Q: The target is a subunit of respiratory-chain NADH dehydrogenase from Clostridia, possibly just one domain. Its sequence is: MGNNIINEISKENLLTIVKNIRDKGGRLVAINGYVNKEKTNIVVYTLEYDDVRGQYRIIGEDRIPTLTNIYKGAQWFEEEIQEMMPVKFDGLEFSGRLFLPEEFKNGEGQILIMTLEELKKLKDK

The starting minibinder, our first baseline, has 64 residues: SRERERELEERAKHLASHLKFLREEGVEDYEGYERKFFARAKKIAKILGFSEEEIEEKIKEYLQ

A model of the two together, with the target as the first chain:
């Protein structure tokens, strides 16, 4: 059980901070977002390294760089945030939203727990 | 099938995780976010061949 560390960061520093944590063997736990009572966008990144969780908050931005080149798993969180609030993630590739790969479409296949990148690879086959 | 049930389960866990975060954060319009996440979950359930009630109950289980 680690301590939670809460930091406000700029979007300009986001990639550097996340890359440093990735390079140290950390992991992305979650990306969450909401609009506060002042109508300000709040995006919160939770990362973990050595059992310490850090929260990194970006406040008041409507465009933020995607993390998907650092952590592929960020795609799911970023797409959900774009659907729920007025934030865009620059560089985020469009995913086709969660629909089945073509080979599963006729009810013969199974829906798998896959990242978007894995689903795209199934479509290319 | 078993894979579709597993996918439903993981999607419910994921959405419940978002709602837990928002509840802990004390967001002002939690109920508005709850409605949006459930609406999205119902679309996913339809694709997976489950009823809206099945995904809704699964998410509520994980919100405990």
């Amino acid at each position: 059980m680690g301590n939670n560390i809460i930091n406000e960061i700029s979007k300009e520093n986001l990639l550097t901070i996340v890359k440093n944590i990735r390079d140290k063997g950390g992991r992305l736990v979650a990306i969450n977002g909401y609009v506060n009572k002042e109508k300000t966008n709040i995006v919160v990144y939770t990362l973990e390294y050595d059992d310490v969780r850090g929260q990194y908050r970006i406040i008041g931005e409507d465009r933020i760089p995607t993390l998907t080149n650092i952590y592929k798993g960020a795609q799911w969180f970023e797409e959900e945030i774009q659907e729920m609030m007025p934030v865009k993630f620059d560089g985020l590739e469009f995913s086709g939203r969660l629909f089945l790969p073509e080979e599963f479409k006729n009810g013969e296949g199974q829906i798998l727990i896959m990242t978007l990148e894995e689903l795209k690879k199934l479509k290319d086959k | 099938s078993r894979e579709r049930e597993r996918e439903l389960e993981e999607r419910a866990k994921h959405l419940a995780s978002h709602l837990k975060f928002l509840r802990e954060e004390g967001v002002e319009d939690y109920e508005g976010y709850e409605r949006k996440f459930f609406a999205r979950a119902k679309k996913i359930a339809k694709i997976l061949g489950f009823s809206e009630e099945e995904i809704e109950e699964k998410i509520k289980e994980y919100l405990q």

Where does it sit?

A: Two binder helices and their connecting loop cover target strands around N32 and Y34, and a helical surface bearing W76, E80, E83 and M84. Every structure here, and every gain, loss or tie, is a computational estimate rather than a measurement.

Q: One variant swaps binder Y to D at position 33, I to M at 47 and L to K at 48. Y33 rests on target Y34 and hydrogen-bonds to the target's V35 backbone, I47 grazes target L100, and L48 has no steady partner. Would dropping it mean missing a better binder?

A: No, drop it; predicted binding declines. None of the new residues holds the target, and binder K36 leaves target M84 as the pose shifts. Aspartate may replace a ring poorly, but the swaps can't be separated.

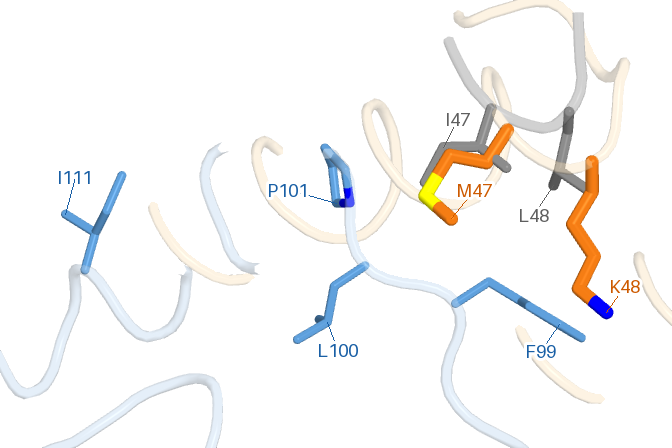
I to M at position 47 and L to K at 48, with old side chains gray, new ones orange, and target F99, L100, P101 and I111 blue. The close-ups each come from a single predicted structure, whose polar contacts are dashed; only those that persist from model to model count as bonds in the text.

Q: Binder E10 has no steady contact. Will the target be bound less tightly after E to R at position 10?

A: No, about equally tightly in the prediction, so the baseline stays. The pose shifts and R10 lies against target W76, but an added contact need not bring a gain.

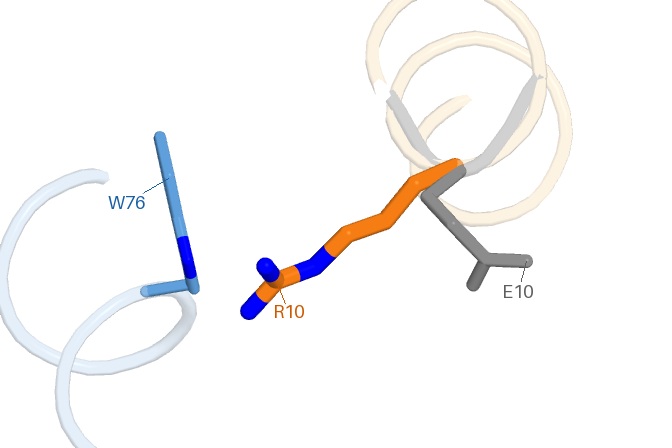
E to R at position 10, with target W76.

Q: Binder E7 touches target I111, while E25 packs against and hydrogen-bonds to target Y34 and forms a salt bridge with target R57. With E to I at position 7 and E to V at 25, is the binder stronger or weaker?

A: Far weaker, as computed, with no reliable placement on the target. Valine cannot make E25's polar bonds, a plausible cause, though position 7 may contribute.

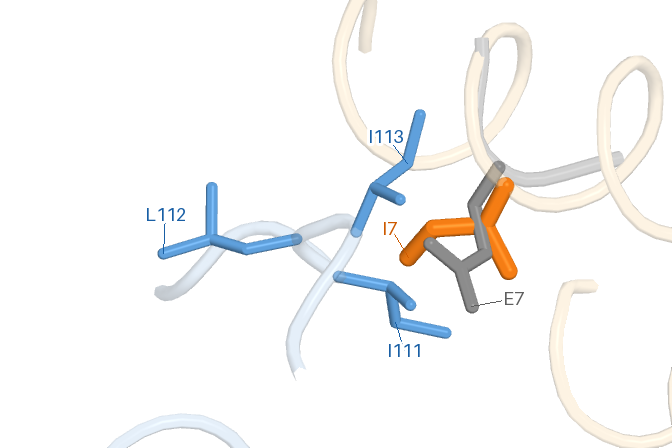
E to I at position 7, overlaid on the baseline pose beside target I111, L112 and I113.

Q: I'm tempted to drop E to R at position 7 with K to N at 36, where the old residues touch target I111 and M84 respectively. Would I miss an improvement?

A: No, modelled binding declines. Both positions lose their contacts, which probably outweighs a new salt bridge from binder E28 to target K37 in the shifted pose.

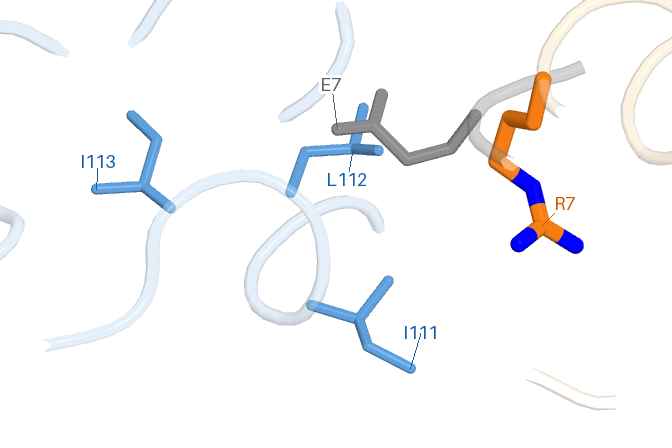
E to R at position 7, with target I111, L112 and I113.

Q: Binder R4 has no regular partner, and E28 leans on target K37. Will binding loosen after R to Y at position 4 and E to V at 28?

A: Yes, it is predicted to. Y4 reaches target K123 and V28 still touches target K37, but the binder moves. Its H14 and R40 stop packing against target E80, and R40 loses that salt bridge, which may be the cost.

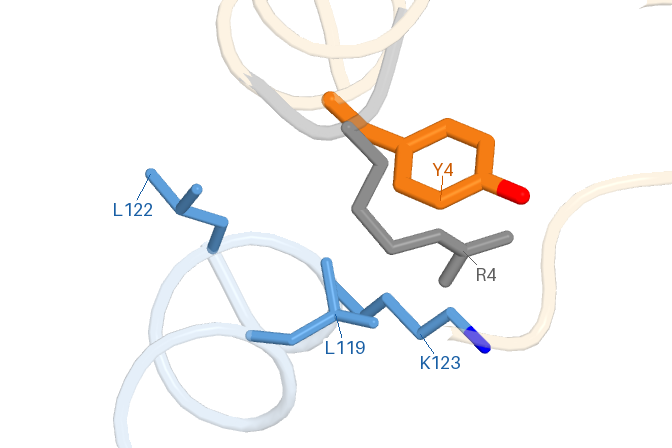
R to Y at position 4, with target L119, L122 and K123.

Q: Binder H14 nestles against target W76, F77 and E80, hydrogen-bonding to the last. Is H to R at position 14 stronger or weaker?

A: Weaker, by prediction. In a shifted pose, arginine keeps target W76 and forms a salt bridge with E80, but loses F77. Histidine's compact ring seems to fit this aromatic patch better.

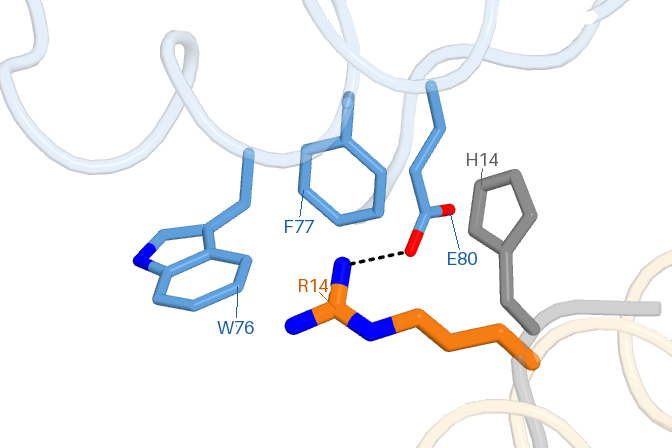
H to R at position 14, with target W76, F77 and E80.

Q: Consider R to W at position 6, Y to H at 33 and L to Q at 48. Of these, only Y33 holds the target, at Y34 and V35. Would skipping this variant cost me a better binder?

A: No, expected binding is about the same, and the baseline stands. H33 only brushes those partners, while W6 and Q48 have none. The shifted binder loses some packing on target W76, E80 and M84, perhaps offset by its I44 meeting target I113.

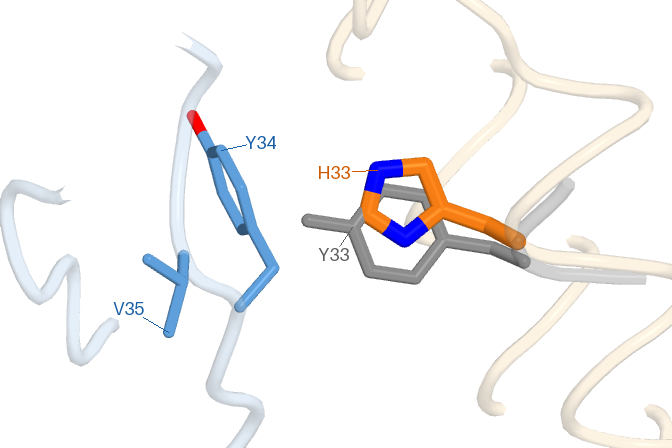
Y to H at position 33, with target Y34 and V35.

Q: Binder E7 touches target I111, I47 grazes target L100, and L48 is unengaged. Will the hold loosen after E to Q at position 7, I to A at 47 and L to I at 48?

A: No, it is predicted to tighten, and this becomes the baseline. Q7 and I48 both press against target L119, while A47 skims target L119, K120 and K123. Packing around that leucine may help, though no single swap can take the credit.

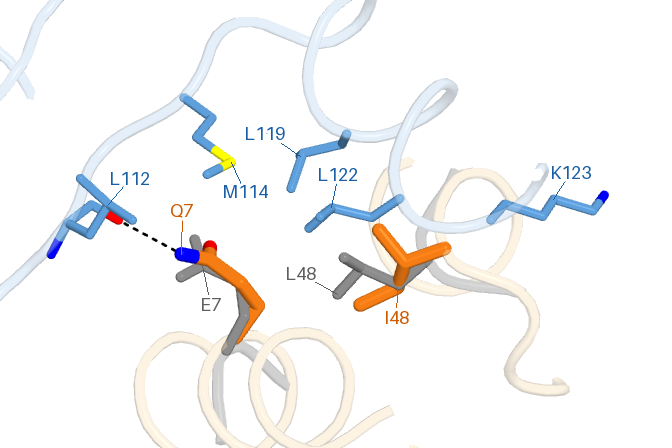
E to Q at position 7 and L to I at 48, with target L112, M114, L119, L122 and K123.

Q: Binder Q7 now rests on target L119. Would you call Q to R at position 7 stronger or weaker?

A: Weaker, as modelled. R7 finds no steady partner, the pose moves, and binder H18 loses its packing on target F77 and hydrogen bond to target E80. Both variants with arginine here decline, suggesting its length or charge fits poorly.

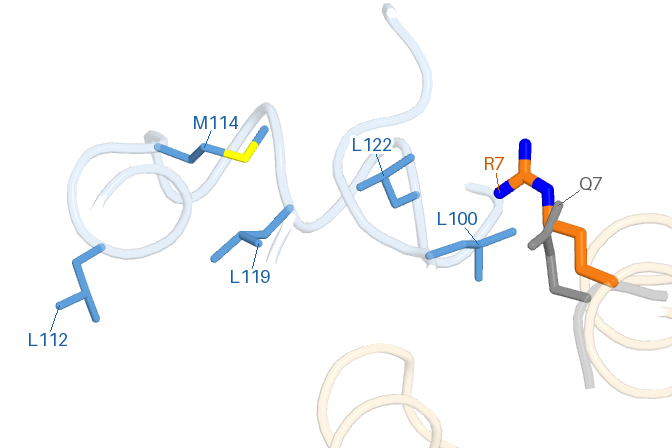
Q to R at position 7, with target L100, L112, M114, L119 and L122.

Q: Binder Q7 and I48 share target L119. Would I miss anything by dropping Q to N at position 7 with I to M at 48?

A: No, computed binding falls. M48 keeps target L119, but the shorter N7 meets target F99 instead. The pose shifts and binder H18 loses the same contacts again, a possible common cause.

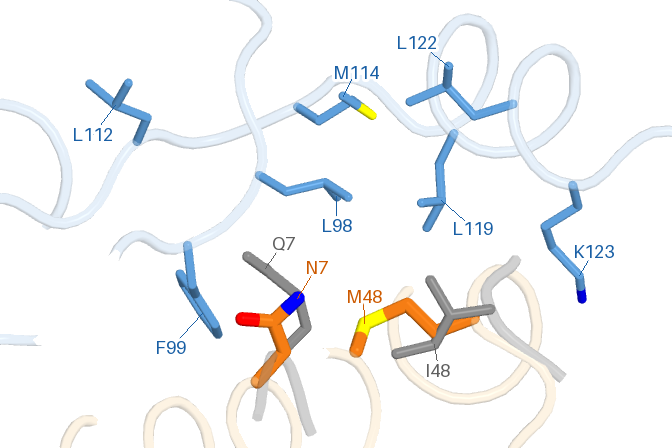
Q to N at position 7 and I to M at 48, with target residues including F99 and L119.

Q: Binder R40 forms salt bridges with target E80 and E83; I44 grazes target L119 and I48 packs against it. Will binding loosen after R to Q at position 40, I to Y at 44 and I to Q at 48?

A: Yes, greatly, in the prediction. In a changed pose, Q40 hydrogen-bonds to target E83 and touches M84, Y44 meets target W76, and Q48 holds nothing. Removing a positive charge beside two glutamates probably hurts, though that swap isn't isolated.

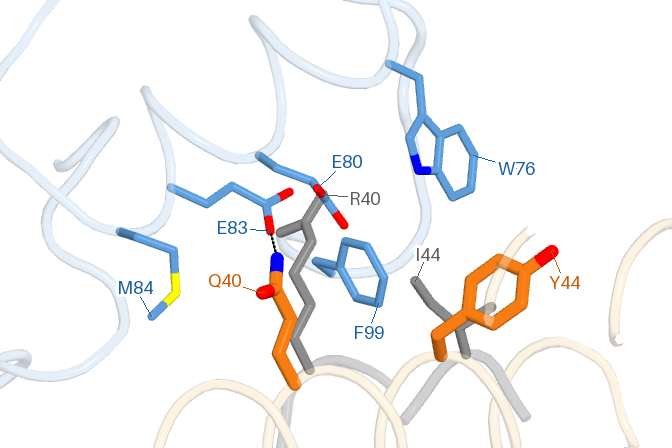
R to Q at position 40 and I to Y at 44, with target W76, E80, E83, M84 and F99.

Q: In the binder's loop, V27 sits against target Y34. Stronger or weaker with V to A at position 27?

A: Predicted weaker. Alanine still touches the ring, but with two fewer carbons it presumably covers less of it.

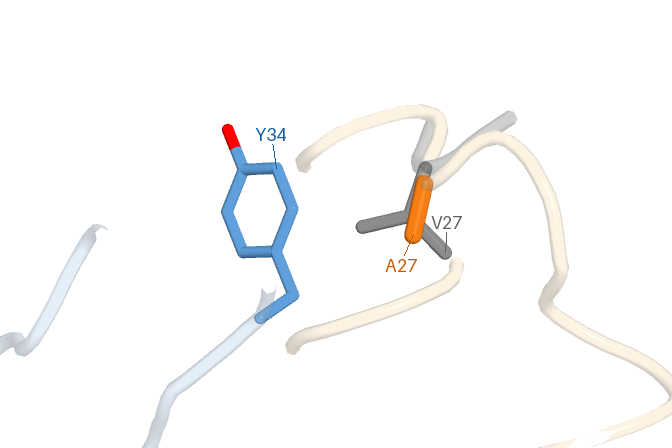
V to A at position 27, with target Y34.

Q: Binder E28 only brushes target K37 in this baseline. If I discard E to L at position 28, do I lose a better binder?

A: No, expected binding falls sharply, and no trustworthy pose emerges. So light a contact doesn't explain that; perhaps the loop favors an acidic residue near the lysine.

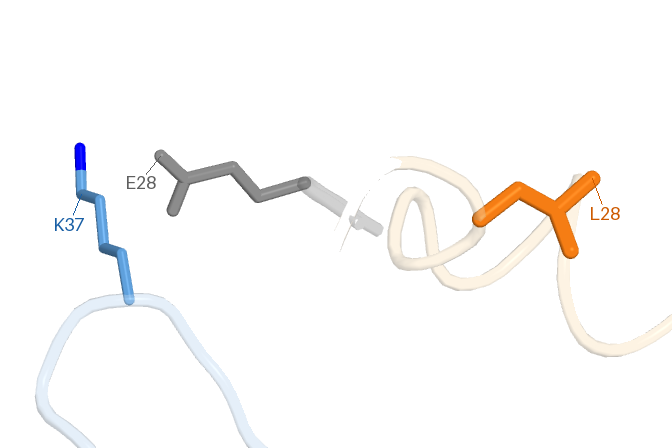
E to L at position 28, overlaid on the baseline pose beside target K37.

Q: A41, in the binder's second helix, has no steady target contact. Will the target be held less tightly after A to G at position 41?

A: No, more tightly, as computed, and the swap joins the baseline. Glycine has no partner either, but binder H18 gains packing against target E80. Glycine usually destabilizes helices; here, removing a methyl may let neighbors settle.

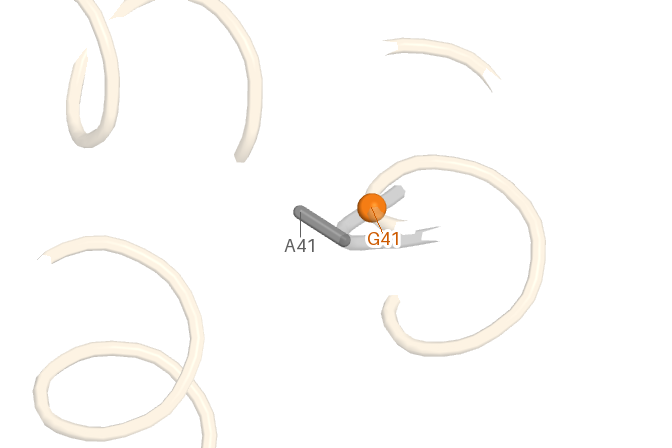
A to G at position 41, with no target residue close enough to show.

Q: Binder A47 now lies against target K120. Is A to L at position 47 stronger or weaker?

A: Neither; predicted binding is comparable, so alanine stays. Leucine meets target L98 instead, and binder Q7 picks up target I111, apparently an even trade.

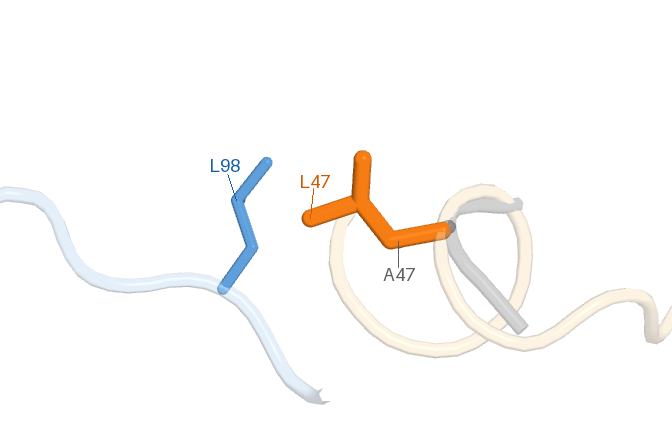
A to L at position 47, with target L98.

Q: Binder Q7 currently touches target L98, and K43 has no lasting partner. I'm tempted to drop Q to E at position 7 with K to R at 43. Would I miss a better binder?

A: Yes, keep it as the baseline; it is predicted to bind better. E7 lies on target W76 and forms a salt bridge with target R97, while R43 forms one with target E83. As the pose shifts, binder H18 gains target I81 and binder I48 leaves target L119. The charge pairs likely help, though their shares are unknown.

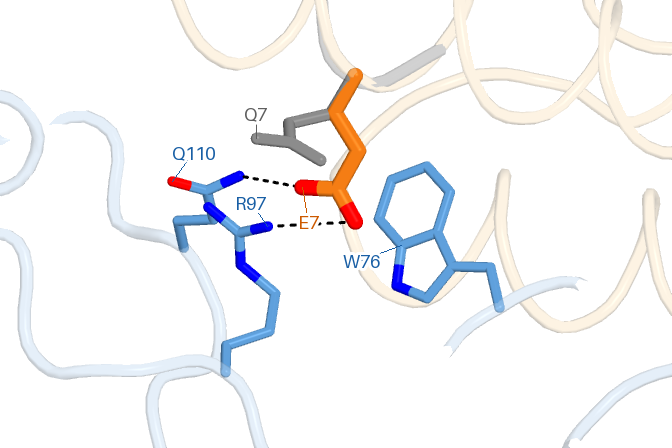
Q to E at position 7, with target W76, R97 and Q110.

Q: Which design comes out best overall?

A: That one, predicted to bind far better than the start. It carries A to G at position 41, K to R at 43, I to A at 47 and L to I at 48, with E7 restored: SRERERELEERAKHLASHLKFLREEGVEDYEGYERKFFARGKRIAKAIGFSEEEIEEKIKEYLQ

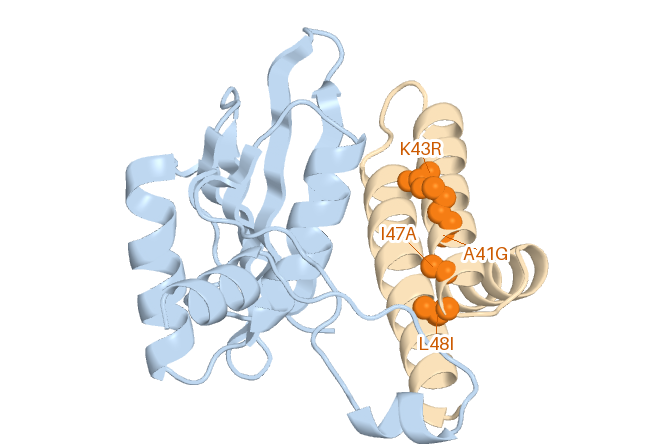
The final complex, with the target pale blue, the binder pale orange and side chains that differ from the start as orange spheres.

Q: What does this target want from a binder?

A: The predictions favor surrounding target Y34 with hydrophobic and aromatic side chains: binder F21, L22, V27 and Y33. They favor histidines at binder positions 14 and 18, hydrogen-bonding to target E80, with the first helix covering target W76 and binder K36 and F37 against target M84.

They also favor matched charges: binder arginines at 40 and 43 for target E83, and glutamates at 7, 25 and 28 near target R97, R57 and K37 respectively. Glycine at binder position 41 seems to help indirectly. They disfavor arginine at 7 or 14, alanine at 27 and leucine at 28, and, less certainly because other swaps come along, removing the charge at 25 or 40.